Interface edits in a nanobody designed against an MlrC C-terminal domain-containing protein

The starting design was a 125-residue nanobody (VHH) placed against a mostly β-stranded surface of the microcystin LR degradation protein MlrC C-terminal domain-containing protein from Chlorogloea sp. CCALA 695. All structures and binding outcomes here came from computation, and none was measured.

Target sequence, possibly a single domain of the protein: MTVEIVSLSNKLTTGGTAVCKGILEFSNYSKDGETKTSLSYEGYGAAAVSLMNAGVYSNGIAIGYVDIVDRTPVFKINSFIHTGLPIVVAEEEFVMTTLG

Starting nanobody: QVQLQESGGGLVQPGGSLRLSCAASGFTLINYETGWFRQAPGKEREFVAASRAARGITNYADSVKGRFTISTDNAKNTVYLQMNSLNSGDTAVYYCAASRRYTPGKMRPSLADYWGQGTQVTVSS

Predicted complex (target, then binder):
Amino acid sequence: MTVEIVSLSNKLTTGGTAVCKGILEFSNYSKDGETKTSLSYEGYGAAAVSLMNAGVYSNGIAIGYVDIVDRTPVFKINSFIHTGLPIVVAEEEFVMTTLG
Amino acid sequence: QVQLQESGGGLVQPGGSLRLSCAASGFTLINYETGWFRQAPGKEREFVAASRAARGITNYADSVKGRFTISTDNAKNTVYLQMNSLNSGDTAVYYCAASRRYTPGKMRPSLADYWGQGTQVTVSS
Repeated sequence: MTVEIVSLSNKLTTGGTAVCKGILEFSNYSKDGETKTSLSYEGYGAAAVSLMNAGVYSNGIAIGYVDIVDRTPVFKINSFIHTGLPIVVAEEEFVMTTLG
Repeated sequence: QVQLQESGGGLVQPGGSLRLSCAASGFTLINYETGWFRQAPGKEREFVAASRAARGITNYADSVKGRFTISTDNAKNTVYLQMNSLNSGDTAVYYCAASRRYTPGKMRPSLADYWGQGTQVTVSS
């Protein structure tokens, strides 16, 4: 899932595992233009370290699953790959290429 | 049961103030764009204000800029509209809306997933 990290907080669990939480944002594209959606996320261990190293407003690929925590959908990040370029921009270029 | 419930409307004198509240139940507002629209008799519904709490972004109709302030309280799952310096042109039914998807700028009513039932605001001497 191609995302931007909008907010980020971190701590350790009682067992000493790194935790990173916050809000991520992703884009949806249609013939009517771009819309955006926000989603709460949580990352643990190596994923939390990757998120902390990437930082707020970083773009990347989040790999994981969605769970419901206290009536809120939360993306549980198993892996976060910080990209130097937004994947959303690449998808736009792909669509333009297929049209062109 | 999913619901948005507005409150705080009423009769107020010109130059007065009101604070509208919109409490969400059955879902959590944190990942929604929330907003206020209003409709006067015989007129189309118009955009008033919107907020994306996750980024701290707000947007206002030109007719209310500087007079109205939208805010959210995530702990209470509630969005507010503080209305100051009210005039007769602000008389309308005010509706709260919430949308999972959003665009830059004004909130699009066609994207709203949920609407409140409305609360009447009347500005008269």

Numbering is sequential along each chain rather than by an antibody scheme, and residues belong to the nanobody unless marked as the target's. In CDR1, Thr28 hydrogen-bonded to target Thr72, while Asn31 lay against target Ser38 and Leu39 and hydrogen-bonded to target Ser40. In CDR2, Ala54 rested on target Ile23, and Arg55 crossed target Val6 and formed salt bridges with target Glu4 and Glu25. In CDR3, Arg100, Arg101 and Thr103 met target Thr37, Asn28 and Thr35, respectively. Tyr102 packed against target Glu25, Lys36 and Thr37, hydrogen-bonded to target Glu25 and Ser38, and paired its backbone with that of target Lys36. Each candidate was made from, and compared with, the current lead, initially this design.

1. The first candidate combined Gly26Pro, Arg101Gly and Tyr102Phe, and was inferior by the score. No reliable pose emerged, so its new contacts were unknown. Phenylalanine lacks the hydroxyl available to Tyr102 for bonding with target Glu25 and Ser38, glycine removed the side chain resting on target Asn28, and proline constrained CDR1 near target Arg71. Any of these could have contributed.

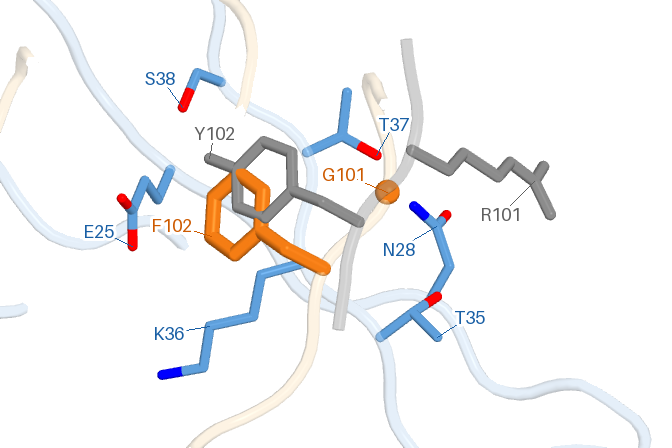
Tyr102Phe and Arg101Gly beside target Glu25, Asn28 and Ser38, with old side chains gray, new ones orange and target residues blue. Dashes in these pictures mark polar contacts in a single prediction; the discussion ignores those that don't recur across predictions.

2. Together, Arg100Phe, Tyr102Leu and Leu111Asn were predicted to be very damaging. These CDR3 edits changed the side chain on target Thr37, removed the ring and hydroxyl beside target Glu25, and made a marginal contact with target Thr35 polar. The complex could not be modelled with confidence, although leucine's inability to hydrogen-bond through its side chain offered a plausible explanation.

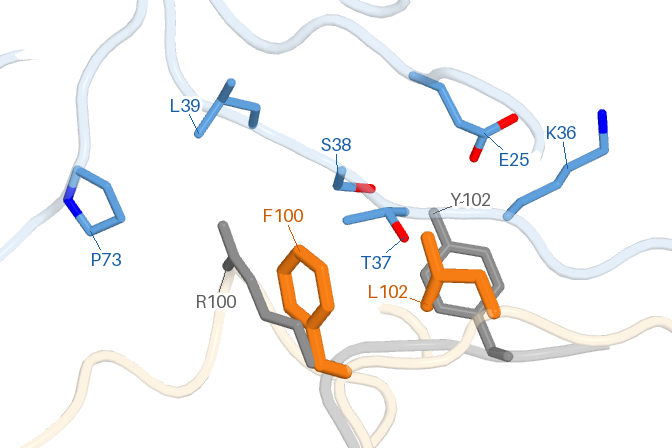
Tyr102Leu and Arg100Phe, overlaid on the earlier pose, near target Glu25, Thr37 and Ser38.

3. Ile30Ser, Asn31Gly and Thr103Ser were expected to reduce affinity, and left the binding arrangement uncertain. Each shortened a side chain. Ile30 had only grazed target Ile23, Ser40 and Thr72, but Asn31 had covered target Ser38 and Leu39, and Thr103 had leaned on target Thr35. Less material probably meant poorer packing.

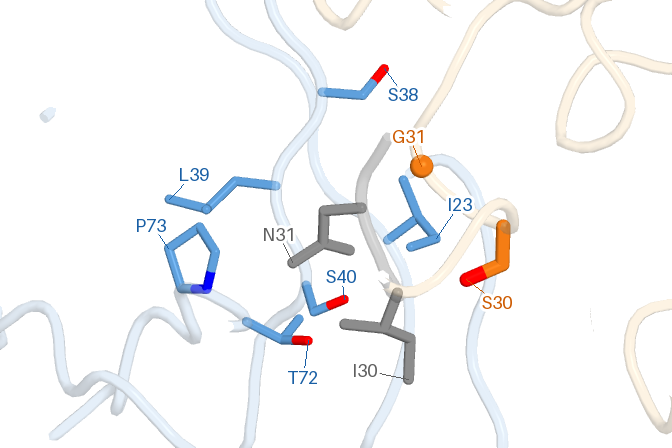
Asn31Gly and Ile30Ser beside target Ile23, Ser38, Leu39 and Ser40.

4. The single edit Tyr102Asp was predicted to be severely harmful, with no dependable pose. Aspartate is too short to reproduce the ring's packing along target Lys36 and Thr37, and it would bring a negative charge towards target Glu25, which had accepted a hydrogen bond from the tyrosine. Lost packing and repulsion were both likely causes.

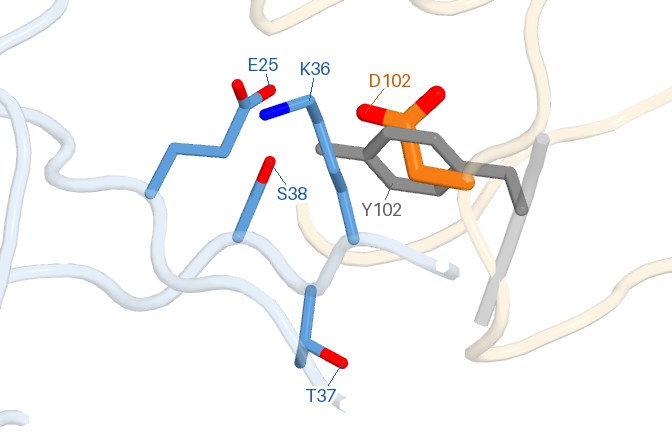
Tyr102Asp, overlaid on the earlier pose, among target Glu25, Lys36, Thr37 and Ser38.

5. A candidate carrying Arg101His and Thr103Asn was inferior by the score and could not be placed reliably. The original residues flanked Tyr102 and lay against target Asn28 and Thr35. Histidine has less reach than arginine, and asparagine lacks threonine's branched shape, so either might have unsettled this stretch of CDR3.

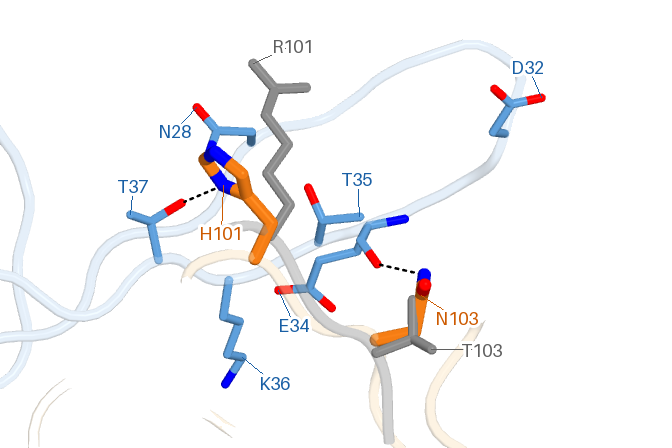
Arg101His and Thr103Asn near target Asn28 and Thr35.

6. Pairing Asn31Ala with Arg52His was expected to reduce affinity sharply. Alanine could not keep the amide's hydrogen bond to target Ser40 and offered less surface to target Ser38 and Leu39. Arg52, in CDR2, had only brushed target Glu25. Without a trustworthy pose or separate variants, the effects could not be apportioned.

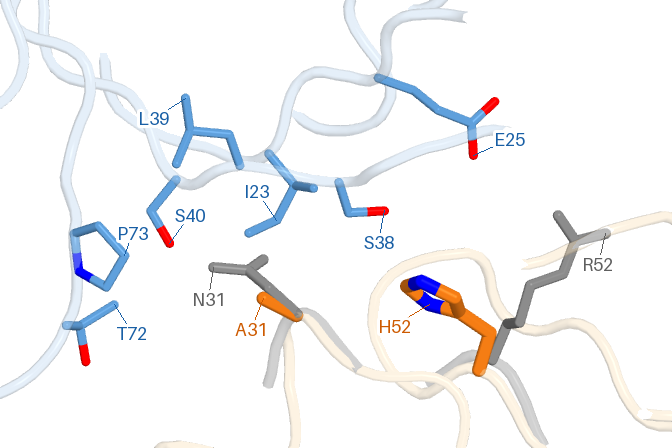
Asn31Ala and Arg52His, overlaid on the earlier pose, near target Glu25, Ser38 and Ser40.

7. Ala54Asn, Arg100Thr and Leu111Gln were jointly predicted to be highly damaging, and the placement was again uncertain. A polar amide replaced the methyl group on hydrophobic target Ile23, conceivably a poor match. The other edits shortened the side chain on target Thr37 and added polarity beside target Thr35.

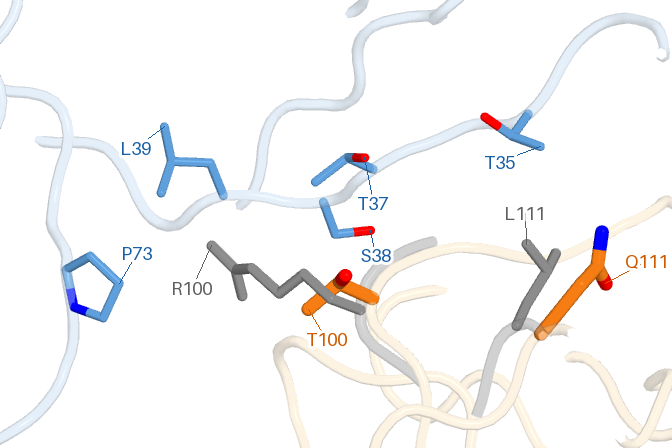
Arg100Thr and Leu111Gln, overlaid on the earlier pose, near target Thr35 and Thr37.

8. Pro104Tyr, made alone in CDR3, was predicted to be helpful, and this candidate became the current lead. Neither proline nor tyrosine touched the target consistently, and Thr28 lost its hydrogen bond to target Thr72, so the contacts did not explain the gain. Removing proline's backbone constraint may have let the loop settle differently.

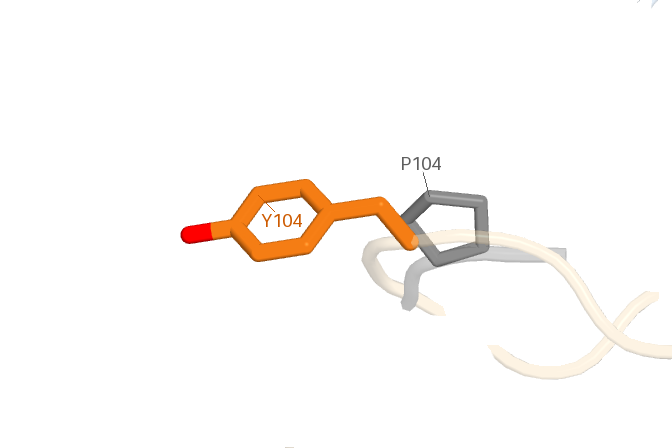
Pro104Tyr, with no target residue close enough to be drawn.

9. The combination of Asn31Gly, Arg101Asn and Thr103Ser was far inferior by the score and yielded no credible pose. In the current lead, Asn31 only skimmed the surface around target Ser38, and Arg101 did likewise near target Asn28, while Thr103 still packed against target Thr35. Trimming them together may have removed support or made the loops too flexible.

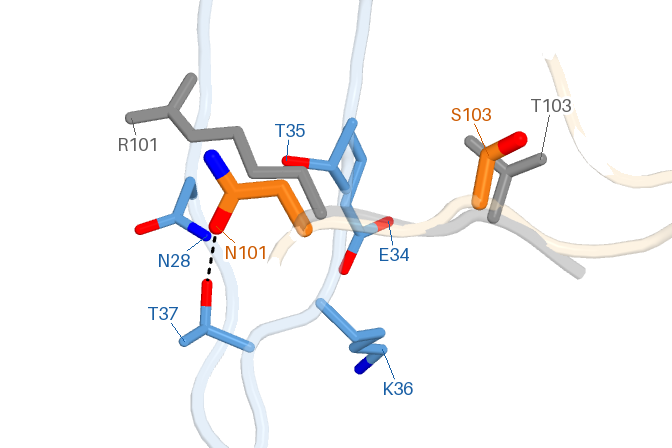
Arg101Asn and Thr103Ser beside target Asn28, Thr35 and Thr37.

10. Leu29Ile with Asn31Leu was expected to enhance affinity, and both CDR1 edits were carried forward. Position 29 had no persistent target contact before or after. Where Asn31 had made glancing contacts, Leu31 settled against target Ile23, Ser38 and Leu39, and Arg100 regained its packing on target Thr37. A nonpolar side chain on this largely hydrophobic patch was the likeliest source of the gain, though the edit was not isolated.

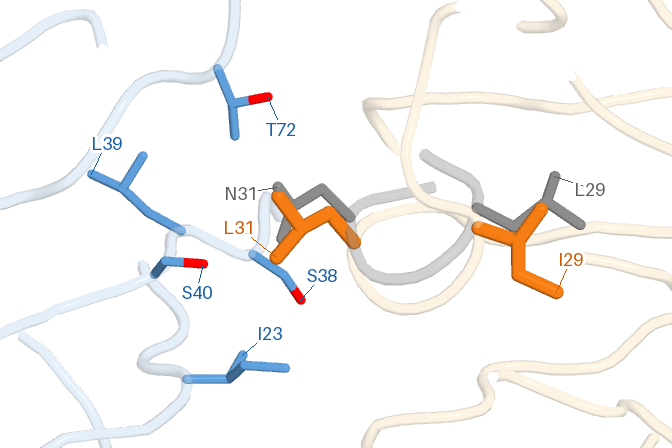
Asn31Leu and Leu29Ile, with target Ile23, Ser38 and Leu39.

11. Gly26Asp, Leu31Val and Tyr102Asn were predicted to be very harmful as a set. Gly26 had been clear of the target, but valine shortened the reach towards target Ile23 and Leu39, and asparagine removed the ring beside target Glu25 and Lys36. No pose was convincing; poorer packing at both sites was a reasonable inference.

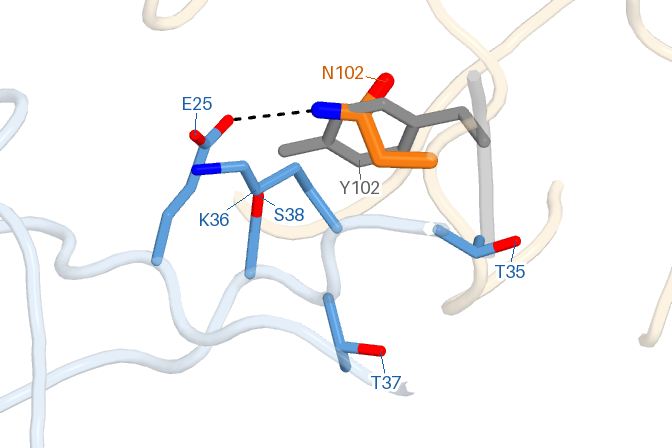
Tyr102Asn beside target Glu25, Lys36, Thr37 and Ser38.

12. With Arg55Glu and Leu111Val, affinity was expected to fall steeply, and the complex was poorly defined. The first edit put a negative charge where arginine had paired with target Glu4 and Glu25, presumably exchanging attraction for repulsion. Leu111 had made only slight contact with target Thr35 and seemed the less likely cause.

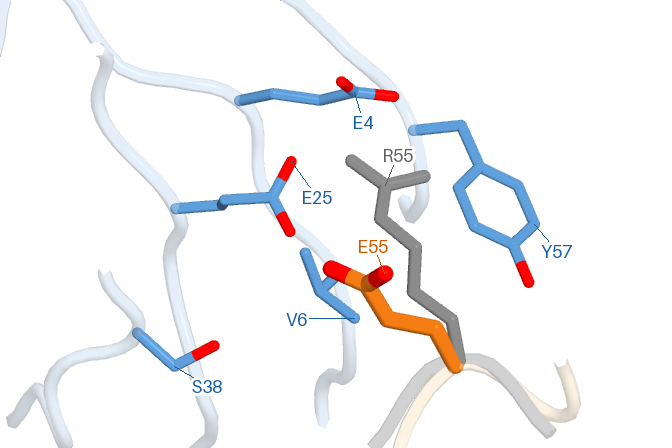
Arg55Glu, overlaid on the earlier pose, near target Glu4, Val6 and Glu25.

13. The candidate bearing Arg55Met, Arg100Ser and Thr103Glu was markedly inferior by the score. Met55 still packed against target Val6 but could form no salt bridges, suggesting that nonpolar contact alone was insufficient there. Ser100 made a backbone hydrogen bond to target Thr37, but lacked arginine's packing there and its bond to the backbone of target Ser38. Glu103 merely grazed target Glu34 and Thr35. Renewed contacts of Thr28 with target Thr72 and Arg101 with target Asn28 did not compensate.

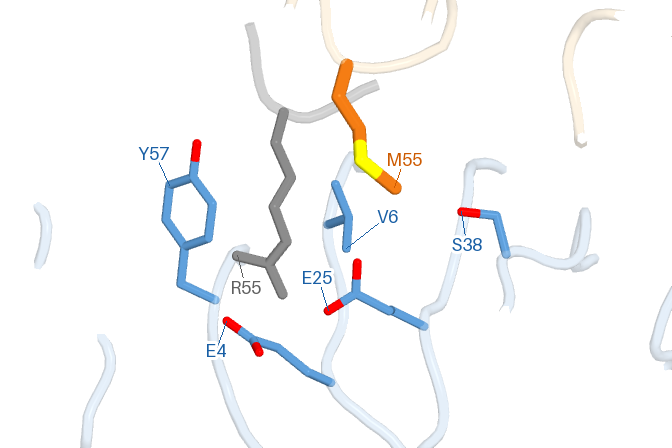
Arg55Met beside target Glu4, Val6 and Glu25.

14. On its own, Arg52Leu was predicted to be strongly damaging, leaving no reliable pose. Arg52 had no lasting target contact in the current lead, so no lost contact accounted for the result. An indirect effect on loop shape or local charge was possible.

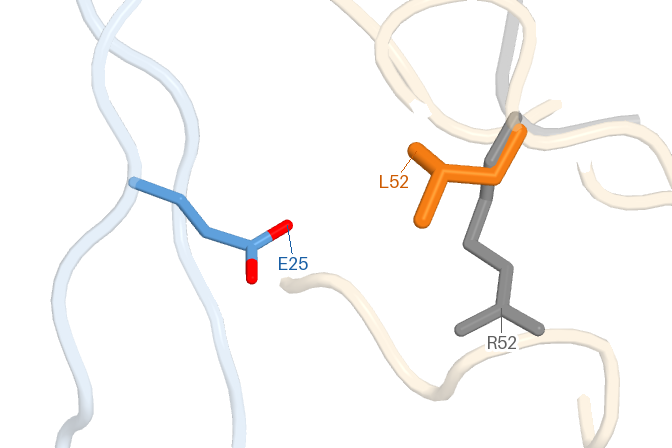
Arg52Leu, overlaid on the earlier pose, near target Glu25.

15. Thr34Met, Arg52Leu and Arg100Leu together were predicted to be advantageous, and all three entered the current lead. Positions 34 and 52 stayed clear of the target. Leu100 kept the packing on target Thr37 and made a backbone hydrogen bond to it, while arginine's bond to target Ser38 disappeared. Tyr104 now packed against and hydrogen-bonded to target Glu25, although Thr103 loosened from target Thr35. Since Arg52Leu had fared badly alone, its effect evidently depended on the accompanying edits, and no single one could be credited.

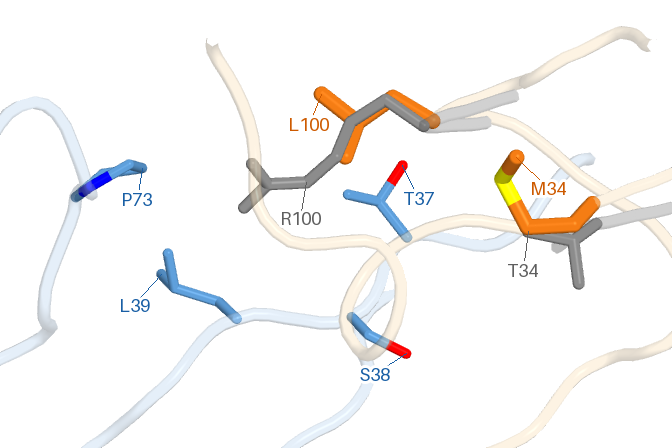
Arg100Leu and Thr34Met, with target Thr37, Ser38 and Leu39.

16. Ile30Tyr, Tyr102Trp and Thr103Gln were expected to reduce affinity greatly. Tyr30 lay on target Ile23 as isoleucine had, and position 103 remained marginal. Trp102 kept the backbone pairing with target Lys36 and a hydrogen bond to target Ser38, but lost the bond to target Glu25 and the packing on target Thr37. Leu111 gained contact with target Thr35, yet Leu31 left target Ile23, Arg55 lost its salt bridge to target Glu4, and Tyr104 its bond to target Glu25. The bulkier rings may have displaced their neighbours.

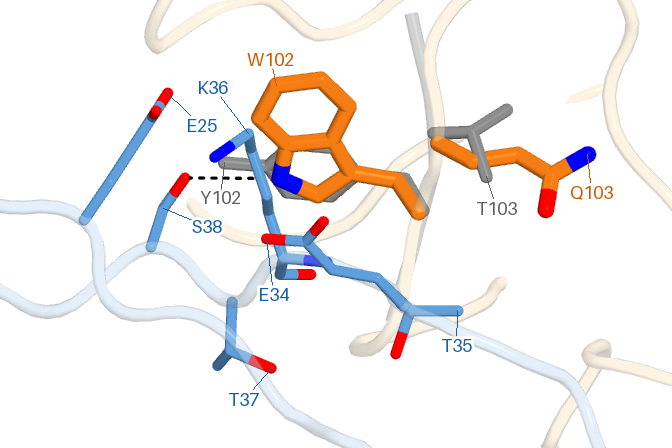
Tyr102Trp and Thr103Gln beside target Glu25, Thr35, Lys36 and Ser38.

17. Ala112Val was predicted to be tolerated, scoring about the same as the current lead, and was not retained. Neither residue at this CDR3 position made sustained contact with the target, consistent with a modest increase in size having little effect.

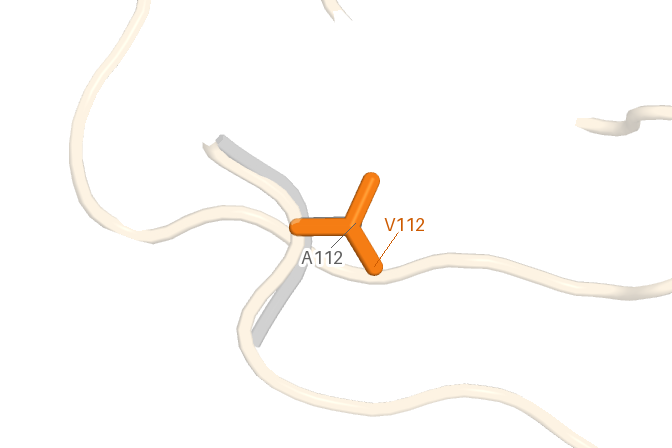
Ala112Val, with no target residue near enough to be shown.

18. Combining Ala54Met, Arg55Lys and Tyr102Ala was predicted to be severely harmful, and no pose could be trusted. Methionine added bulk against target Ile23. Lysine kept the positive charge but lacked the broad guanidinium group that had engaged target Glu4 and Glu25. Alanine removed the ring and hydroxyl of Tyr102, perhaps explanation enough.

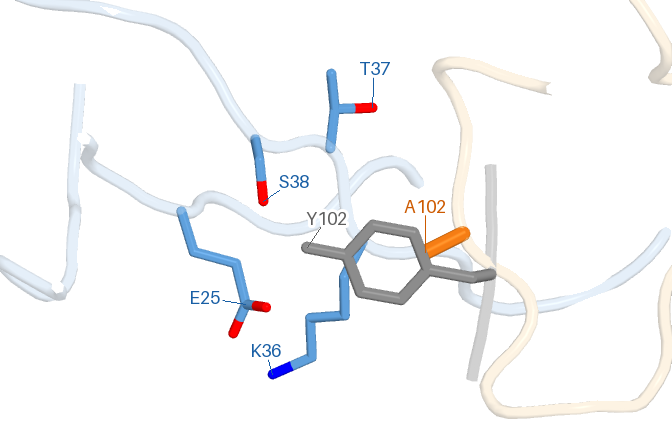
Tyr102Ala among target Glu25, Lys36, Thr37 and Ser38.

19. The candidate with Arg55His, Tyr102Phe and Arg108Lys was far inferior by the score, with an uncertain placement. Histidine is shorter than arginine and usually neutral, and phenylalanine has no hydroxyl, so two polar partners of target Glu25 were probably compromised at once. Arg108 had been only peripheral, near target Asp32 and Thr35.

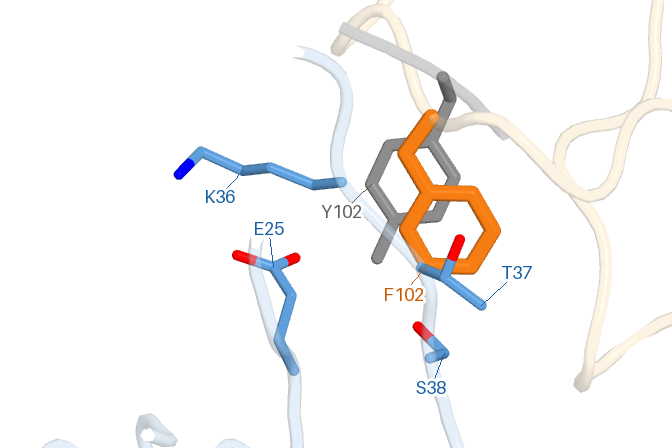
Tyr102Phe, overlaid on the earlier pose, near target Glu25 and Ser38.

The best design overall was candidate 15, which carried Leu29Ile, Asn31Leu, Thr34Met, Arg52Leu, Arg100Leu and Pro104Tyr. It was far superior to the starting design by the score, and its interface was predicted with confidence.

Final nanobody: QVQLQESGGGLVQPGGSLRLSCAASGFTIILYEMGWFRQAPGKEREFVAASLAARGITNYADSVKGRFTISTDNAKNTVYLQMNSLNSGDTAVYYCAASLRYTYGKMRPSLADYWGQGTQVTVSS

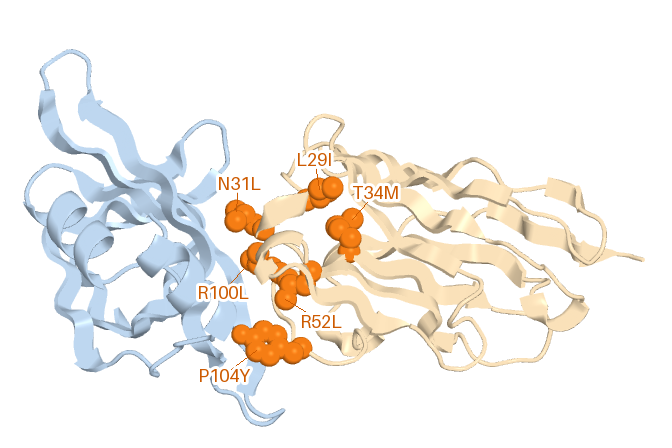
The whole final complex, with the target pale blue, the nanobody pale orange and side chains that differ from the start as orange spheres.

The predictions favored a binder organised around target Glu25 and the strand running from target Lys36 to Leu39. Tyrosine at position 102 supplied ring packing and hydrogen bonds there, along with backbone pairing to target Lys36. Arginine at 55 matched the acidic target Glu4 and Glu25. Every candidate that replaced either residue scored lower, although only Tyr102Asp was tested alone. Tyrosine at 104 was preferred to proline and, in the final design, bonded to target Glu25 and packed against it and target Lys36.

Around these polar contacts, the predictions favored aliphatic side chains: Ile30 and the small Ala54 on target Ile23, Leu31 across target Ile23, Ser38 and Leu39, and Leu100 on target Thr37. These preferences rested on combined edits. The predictions argued against negative charge near target Glu4 and Glu25, loss of the positive charge at 55, removal or enlargement of the tyrosine ring at 102 or loss of its hydroxyl, and very small residues at 31. They also supported leucine at 52 only in the company of Met34 and Leu100, so even a position clear of the target had to be judged in context.